# A minibinder against a Trichostrongylus fibronectin type I domain protein

The binder covers a surface made mostly of β-strands, with a row of serines and threonine around an exposed tryptophan and a neighbouring patch of histidine, glycines and lysines. It belongs to the abnormal cell migration protein 18-like fibronectin type I domain-containing protein of Trichostrongylus colubriformis.

Target sequence: MEGGNSKLSCSLPSGTAEQLSEKPVKENKTRKMSKITVKLMQLFLLYLCVEDALAVMKCRSGGKEHSNGETWVEGGFKKKCTATTNSWSTKIVACLTDKGTEVNIGKTVTEDGKKYTCEDHGGGKVGMKWKAV

Starting binder, 91 residues: MKFIIELKLKNGYEYYFSVEEIKEGGKSSFYVYERPANPNTIWPFESGYKNKKLLKKYLKELIKDVKDYKLSKKDKEKIRKEIKKILKKLQ

Predicted structure:
């Protein structure tokens, strides 16, 4: 779908690097320069692969990207991104009332005639309930 | 690839889960979306994994974590069975 990143990123470039590129149709006087240039290109490509493999992923939520450690509000919950080079996940860290007041997990708040409870549902799942008072 | 679980559970609860391979910039990753059902209050959880091996590791842990959900034993077992089916298809 996306073509922004090259197919050459950190897929194995082995098997294609030399086979496809040989025989430029014209120049032949640059054998030593070509050899050094190829060496430098190989070193540069290796460098790019290492950098890409070390890049920390970003969380995706609601069609937006978030960096590791970022918090944001979405759908009545405060969420936090945890991301590494291998994975990412979002966590709910608080619930919000209709007016945007934070309710910590396991706590209850009364606001505007409603008693909100931010419930821990096990397995890292959180839910918000309210009732009229 | 994309796998979807949709289940109707006891007391009007609904469970939704999907896993999808996302290709961006020549890189592949696996996007997981889970909406553990409780009408009115539960919001979806999202995660991503760099490769299939990490995704399988997560799914195995999720099968264990479902035991701690606030759902009936029967509903939890329905969810675990469907996730196990996805694991088999990823082999």
């Amino acid at each position: 779908m996306e073509g922004g990143n090259s197919k050459l990123s950190c897929s194995l470039p082995s098997g294609t690097a030399e086979q496809l590129s040989e025989k430029p149709v014209k120049e032949n006087k640059t054998r030593k320069m070509s050899k050094i240039t190829v060496k430098l290109m190989q070193l540069f490509l290796l460098y790019l692969c290492v950098e890409d493999a070390l890049a920390v992923m970003k969380c995706r939520s609601g069609g937006k990207e978030h960096s590791n450690g970022e918090t944001w509000v979405e759908g009545g919950f405060k969420k936090k991104c945890t991301a590494t080079t291998n994975s990412w996940s979002t966590k709910i860290v608080a619930c919000l009332t209709d007016k945007g007041t934070e309710v910590n997990i396991g706590k209850t708040v009364t606001e505007d005639g409603k008693k909100y409870t931010c419930e821990d549902h096990g397995g890292g799942k959180v839910g918000m309930k309210w009732k009229a008072v | 690839m994309k796998f979807i679980i949709e289940l109707k559970l006891k007391n009007g609860y609904e469970y939704y889960f999907s896993v999808e391979e996302i290709k961006e910039g020549g890189k592949s990753s696996f996007y997981v979306y889970e909406r553990p059902a409780n009408p009115n209050t539960i919001w979806p959880f999202e995660s991503g994994y760099k490769n299939k091996k990490l995704l399988k590791k997560y799914l195995k842990e999720l099968i264990k974590d479902v035991k701690d959900y606030k759902l009936s034993k029967k509903d939890k077992e329905k969810i675990r069975k469907e996730i196990k089916k996805i694991l088999k298809k990823l082999q």

The binder's fourth strand pairs backbone to backbone with target Trp88 and Thr90, while a binder loop holding Tyr69 and Lys70 reaches target His121 to Lys125. All structures and outcomes here are computed, and none comes from an experiment. Each round mutates the running best and is compared with it. Residues are the binder's unless marked as the target's.

## Strand 4 opposite target Ser61 and Trp88

Round 1 combines Glu46→Gly and Tyr49→Phe, and is predicted to bind far worse. Glu46 hydrogen-bonds to target Ser61 and rests against target Trp88, whereas glycine keeps only the backbone bonds to target Thr90. Phe49 meets target Ser87 as tyrosine does, so the missing glutamate is the likelier cause.

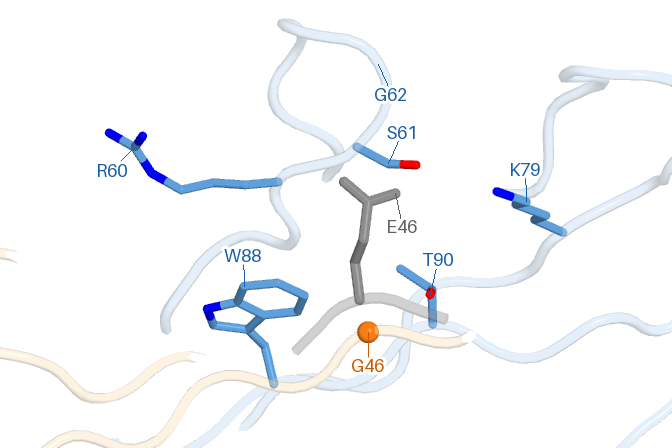
Glu46→Gly near target Ser61, Trp88 and Thr90, with the old side chain gray, the new one orange and target residues blue. Throughout, dashed lines are the polar contacts of just the one model drawn; some don't hold up in repeat predictions, and the text doesn't count them.

With Glu46→Leu and Tyr69→Trp in round 2, the modelled interface deteriorates. Leucine still touches target Ser61 and Trp88, but its side chain cannot hydrogen-bond. Trp69 gives up tyrosine's contact with target Gly122 and only grazes target Lys125, so either mutation could contribute.

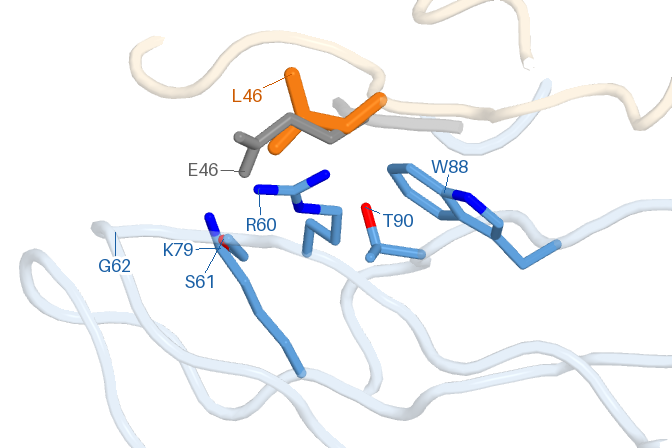
Glu46→Leu beside target Ser61, Trp88 and Thr90.

Round 3, Glu24→Met with Glu46→Leu, is less likely to bind, by the model. The hydrogen bond to target Ser61 goes again, and neutral methionine cannot replace the salt bridge from Glu24 to target Arg60.

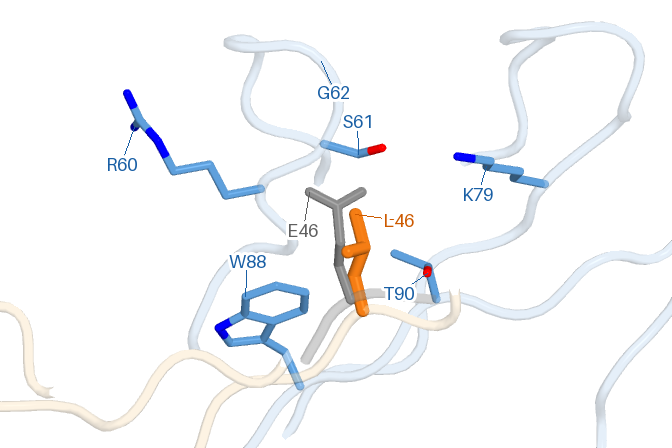
Glu46→Leu with target Arg60, Ser61 and Trp88.

Asn38→Ser and Glu46→Ile, in round 4, are predicted to bind worse. Position 38 hardly reaches target His121 in either form. Isoleucine keeps target Trp88 but loses target Ser61, suggesting that hydrophobic bulk is no substitute for glutamate's polar tip.

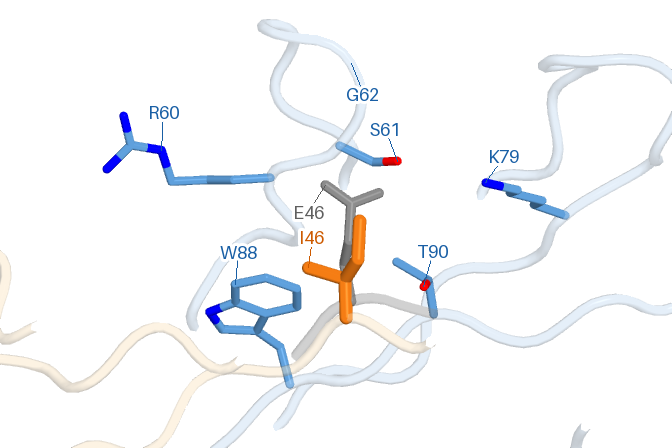
Glu46→Ile near target Ser61, Trp88 and Thr90.

Round 5 brings Glu46→Asp, Gly48→Arg and Tyr69→Asn, and the modelled interface deteriorates. Aspartate keeps the charge but is shorter, bonding to target Thr90 without reaching target Ser61. Arg48 leans on target Trp88, and Asn69 trades target Gly122 and Lys125 for hydrogen bonds to target His121. The binder also shifts and loses its salt bridge to target Arg60, so the causes are entangled. The starting design remains the running best.

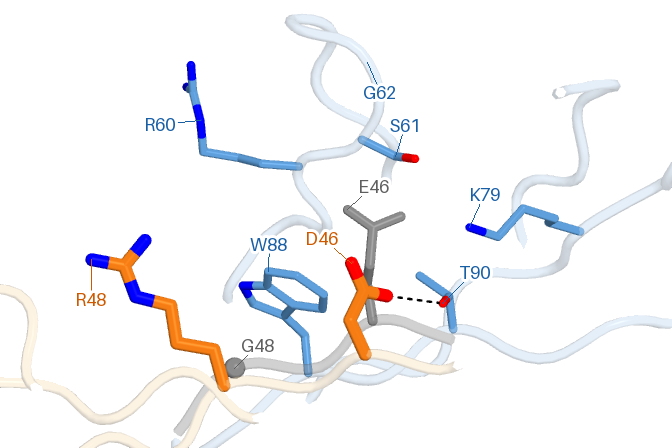
Glu46→Asp and Gly48→Arg beside target Ser61, Trp88 and Thr90.

## The ends of strand 4 and helix 1

Round 6 makes Gly25→Asn, Thr41→Asn and Leu54→Val, and is predicted to bind better. Loop position 25 stays clear of the target, and Val54 in helix 1 meets target Asn86 as leucine does. Asn41 touches the target more lightly than threonine, which lies along target Gly127 to Lys129. The contacts do not explain the gain. All three mutations carry forward into the running best.

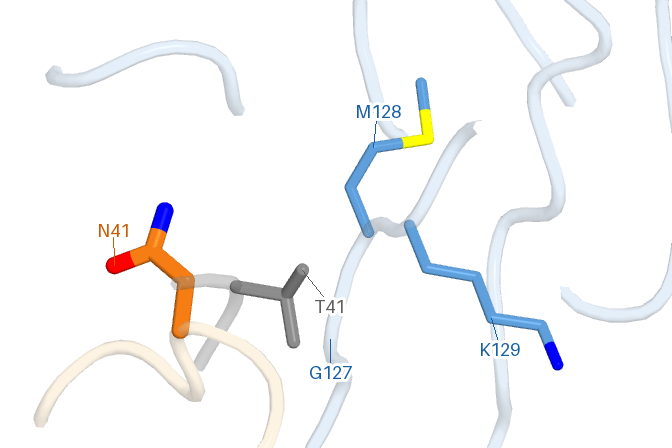
Thr41→Asn beside target Gly127, Met128 and Lys129.

In round 7, Glu46→Asp, Asn51→Gly and Val54→Ile give a design less likely to bind, by the model. Loop position 51 has no lasting contact, and Ile54 retains target Asn86. Aspartate again misses target Ser61 and the Glu24 salt bridge again disappears, which suggests that charge without reach is not enough at position 46.

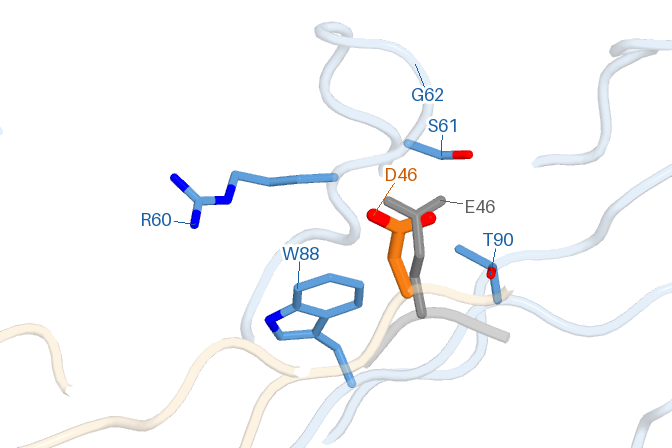
Glu46→Asp near target Arg60, Ser61 and Trp88.

## Strands 3 and 4

Round 8, Lys27→Ser with Lys57→Asn, leaves predicted binding about the same. Serine drops the salt bridge to target Asp52, while position 57 stays off the target. That ion pair appears dispensable, as solvent-exposed ones often are.

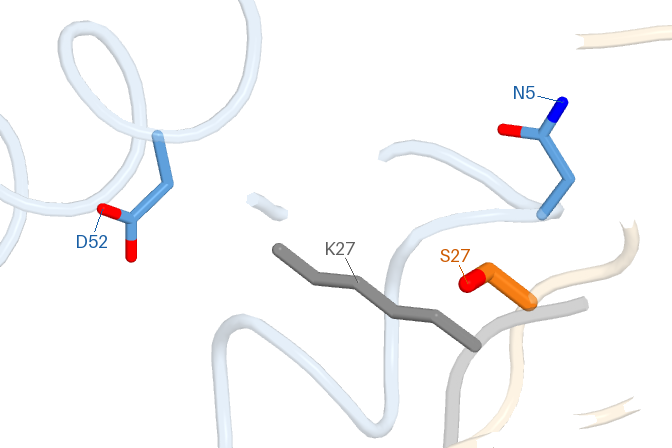
Lys27→Ser with target Asn5 and Asp52.

Phe45→Ser, Glu46→Ile and Val54→Leu are predicted to bind worse in round 9. Serine exchanges the ring's contacts with target Ser89, Lys91 and Lys125 for a hydrogen bond to the last of these. Leu54 still meets target Asn86. Ile46 forfeits the bond to target Ser61, so the decline cannot be pinned on Ser45.

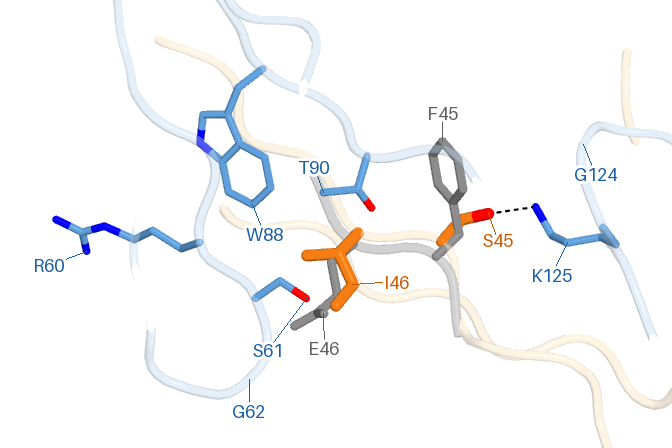
Glu46→Ile and Phe45→Ser near target Ser61, Trp88 and Lys125.

Round 10 introduces Glu34→Leu, Ile42→Val and Gly48→Gln, and the modelled interface deteriorates sharply. Leucine loses the salt bridge to target Lys125, and position 42 moves from target His121 to target Lys125 and Val126. Gln48 gains a hydrogen bond to target Trp88, yet Glu46 lets go of target Ser61 and Glu24 of target Arg60. As with arginine earlier, a long side chain at 48 may unsettle these nearby contacts.

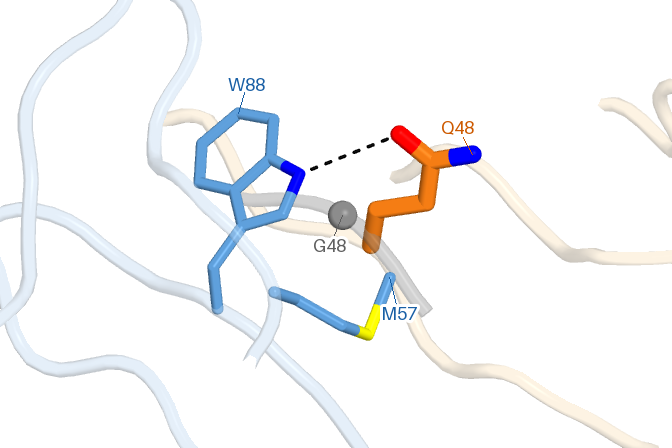
Gly48→Gln beside target Met57 and Trp88.

## The loop facing target His121

Round 11, with Asn51→Asp, Val54→Ile and Lys70→Ser, is about as likely to bind as the running best, by the model. Position 51 remains free and Ile54 keeps target Asn86. Serine loses lysine's hydrogen bonds to the backbone of target Asp120 and His121, but Tyr69 takes up backbone pairing with the histidine, perhaps compensating.

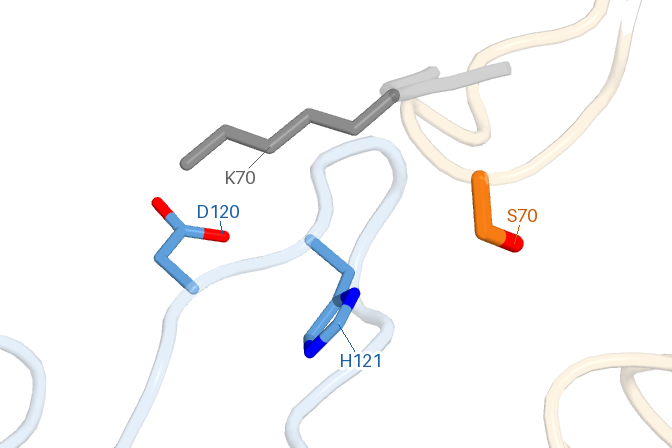
Lys70→Ser near target Asp120 and His121.

Tyr31→Gln, Lys57→Met and Lys70→Arg leave the modelled interface essentially level in round 12. Gln31 lies against target Trp88 as tyrosine does, so a ring seems unnecessary there. Met57 stays off the target, and Arg70 hydrogen-bonds to target His121 while releasing target Asp120.

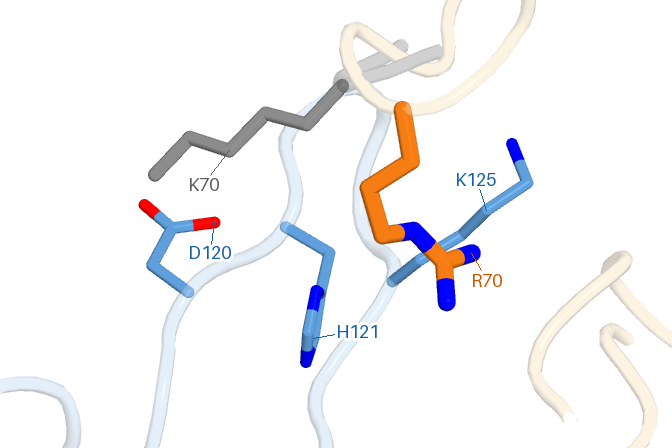
Lys70→Arg with target Asp120, His121 and Lys125.

## Strand 4 and its flanks

Round 13 pairs Trp43→Phe with Ser47→Asp and is predicted to bind worse. Phenylalanine touches target Glu74, Phe77, Lys79 and Ile92, but lacks the indole NH that bonds to the backbone of target Gly75. Asp47 adds a hydrogen bond to target Ser89. The lost indole bond or the cost of desolvating the new charge may outweigh these additions.

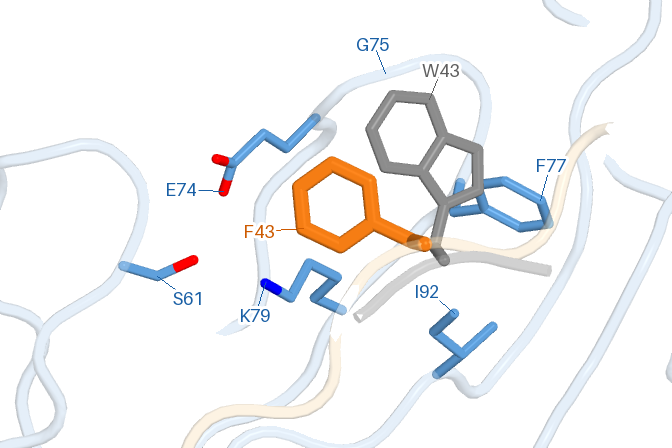
Trp43→Phe among target Glu74, Gly75, Phe77, Lys79 and Ile92.

In round 14, Ile22→Leu and Val54→Ala make no real difference to predicted binding. Both residues at 22 merely brush target Arg60. Alanine largely withdraws from target Asn86, so close contact there seems optional.

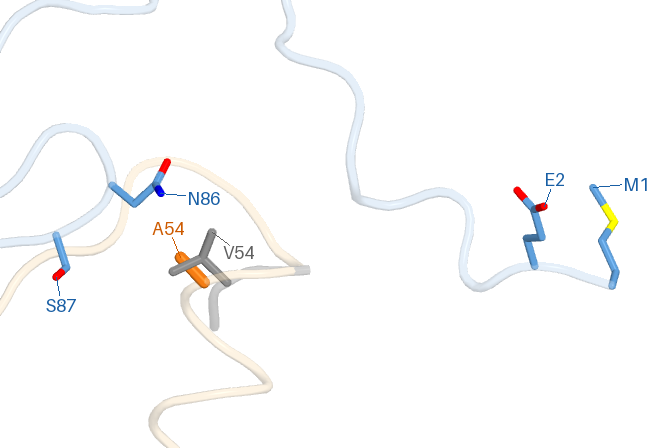
Val54→Ala near target Asn86 and Ser87.

Round 15, Ser47→Tyr with Val54→Asp, is much less likely to bind, by the model. Tyrosine touches target Ser89 as serine does, and aspartate only skims target Asn86, like the tolerated alanine. The contacts leave so large a drop unexplained. Bulk at 47 or charge at an otherwise hydrophobic helix position could be responsible.

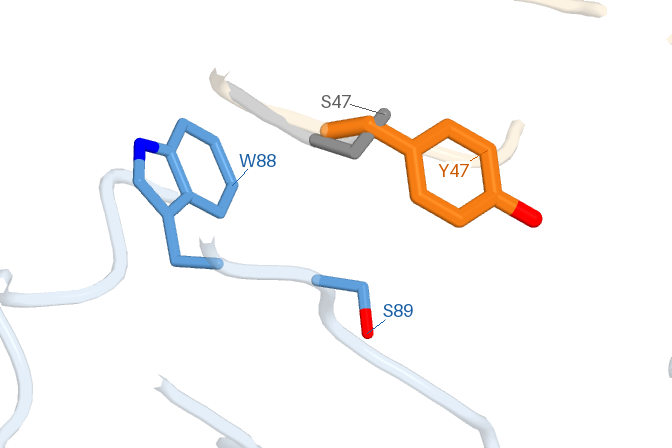
Ser47→Tyr beside target Trp88 and Ser89.

With Asn40→His and Lys57→Glu in round 16, the modelled interface holds steady. Histidine loses only faint loop contacts with target Glu119, Gly127 and Met128, and the charge reversal at 57 lies away from the target.

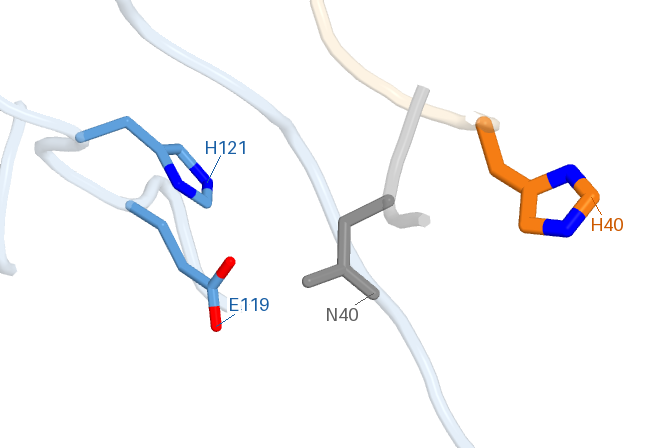
Asn40→His with target Glu119 and His121.

Round 17 makes Asn11→Glu, Tyr49→His and Lys57→Glu, and is predicted to bind about equally well. Positions 11 and 57 do not engage the target. His49 has a lighter touch on target Ser87 than tyrosine, apparently at little cost. The round 6 design is still the running best.

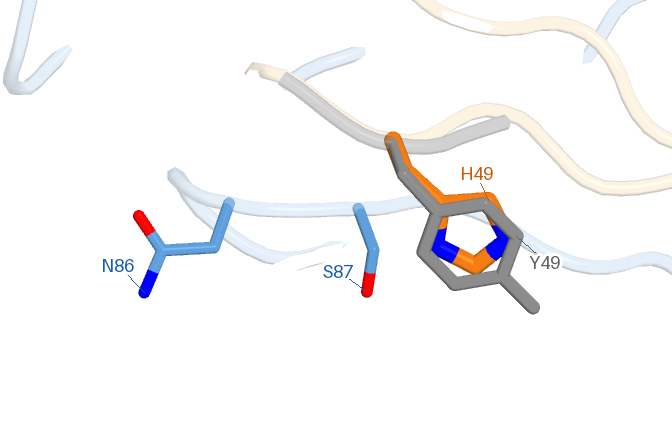
Tyr49→His near target Asn86 and Ser87.

## Around target Lys125

Round 18 combines Pro36→Ala and Phe45→Ala, and the modelled interface improves. Ala36 leaves target Lys125, while Ala45 keeps that contact but gives up target Ser89 and Lys91. The binder shifts: Asn40 now hydrogen-bonds to the backbone of target Trp130, Asn41 meets target Lys129, and Trp43 leaves target Gly75 and Phe77. Removing a rigid proline and a bulky ring may allow this new fit, though neither is tested alone. Both mutations join the running best.

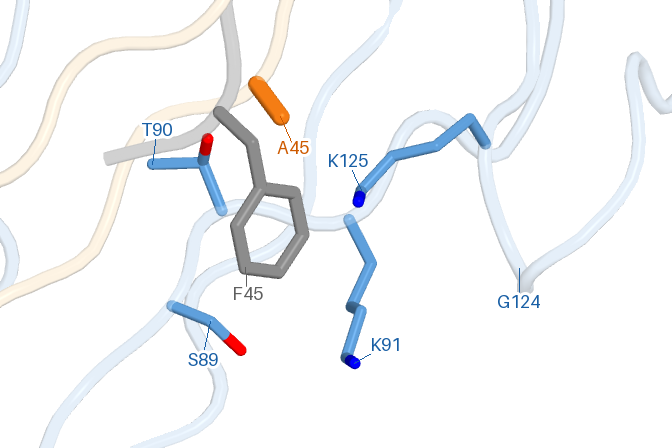
Phe45→Ala near target Ser89, Lys91 and Lys125.

Glu34→Ala, Asn40→Glu and Glu46→Leu, in round 19, are predicted to bind far worse. Ala34 loses the salt bridge to target Lys125, and Glu40 the bonds to target Trp130. Leu46 loses both the hydrogen bond to target Ser61 and a salt bridge that glutamate makes to target Lys79 in the shifted pose. Backbone pairing between Ile42 and target Met128 also goes, and the losses probably add up.

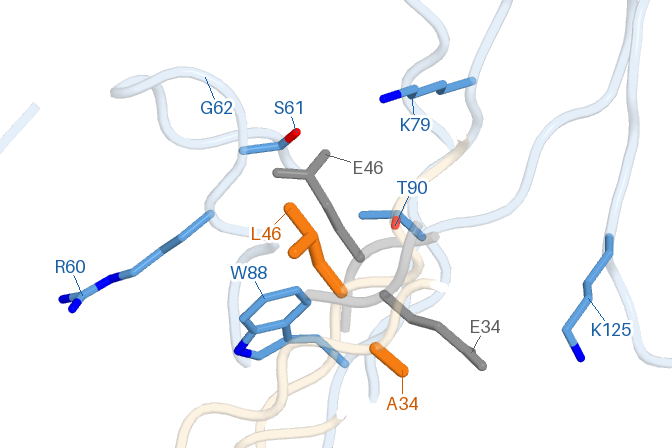
Glu46→Leu and Glu34→Ala with target Ser61, Lys79, Trp88 and Lys125.

## The whole interface

The best design overall comes from round 18 and carries Gly25→Asn, Pro36→Ala, Thr41→Asn, Phe45→Ala and Leu54→Val. It is predicted to bind far better than the starting design, with a confidently modelled interface.

Final binder: MKFIIELKLKNGYEYYFSVEEIKENGKSSFYVYERAANPNNIWPAESGYKNKKVLKKYLKELIKDVKDYKLSKKDKEKIRKEIKKILKKLQ

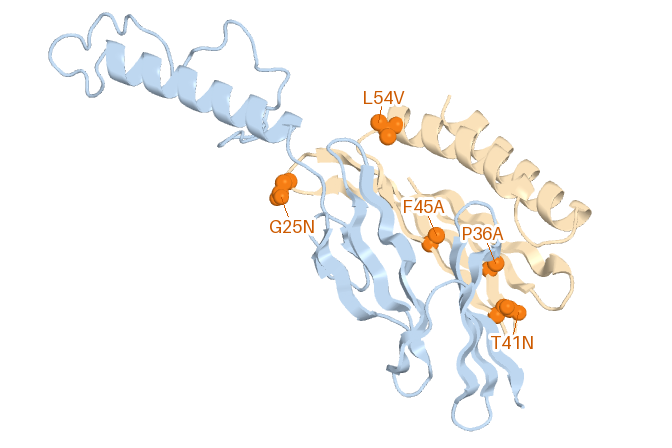
The final complex, with the target pale blue, the binder pale orange and side chains that differ from the start as orange spheres.

The predictions favor a binder that pairs its backbone with target Asn86, Trp88 and Thr90 through Lys50, Gly48 and Glu46, and with target Met128 and Trp130 through Ile42 and Asn40. The clearest side-chain preference is glutamate at 46, long and polar enough to reach target Ser61 and, in the final pose, target Lys79. Every design with glycine, leucine, isoleucine or aspartate there fares worse, although each carries other mutations too.

With less certainty, the predictions favor glutamates at 34 and 24 facing target Lys125 and Arg60, serine at 47, glycine at 48, tryptophan at 43, tyrosine at 69 and the pair of alanines at 36 and 45. Positions 27, 31, 49, 57 and 70 tolerate substitution in the round 6 design, and 54 accepts alanine, valine or isoleucine. The changes they argue against are stripping the interface glutamates, adding bulk or charge at 47 and 48, and placing aspartate at 54.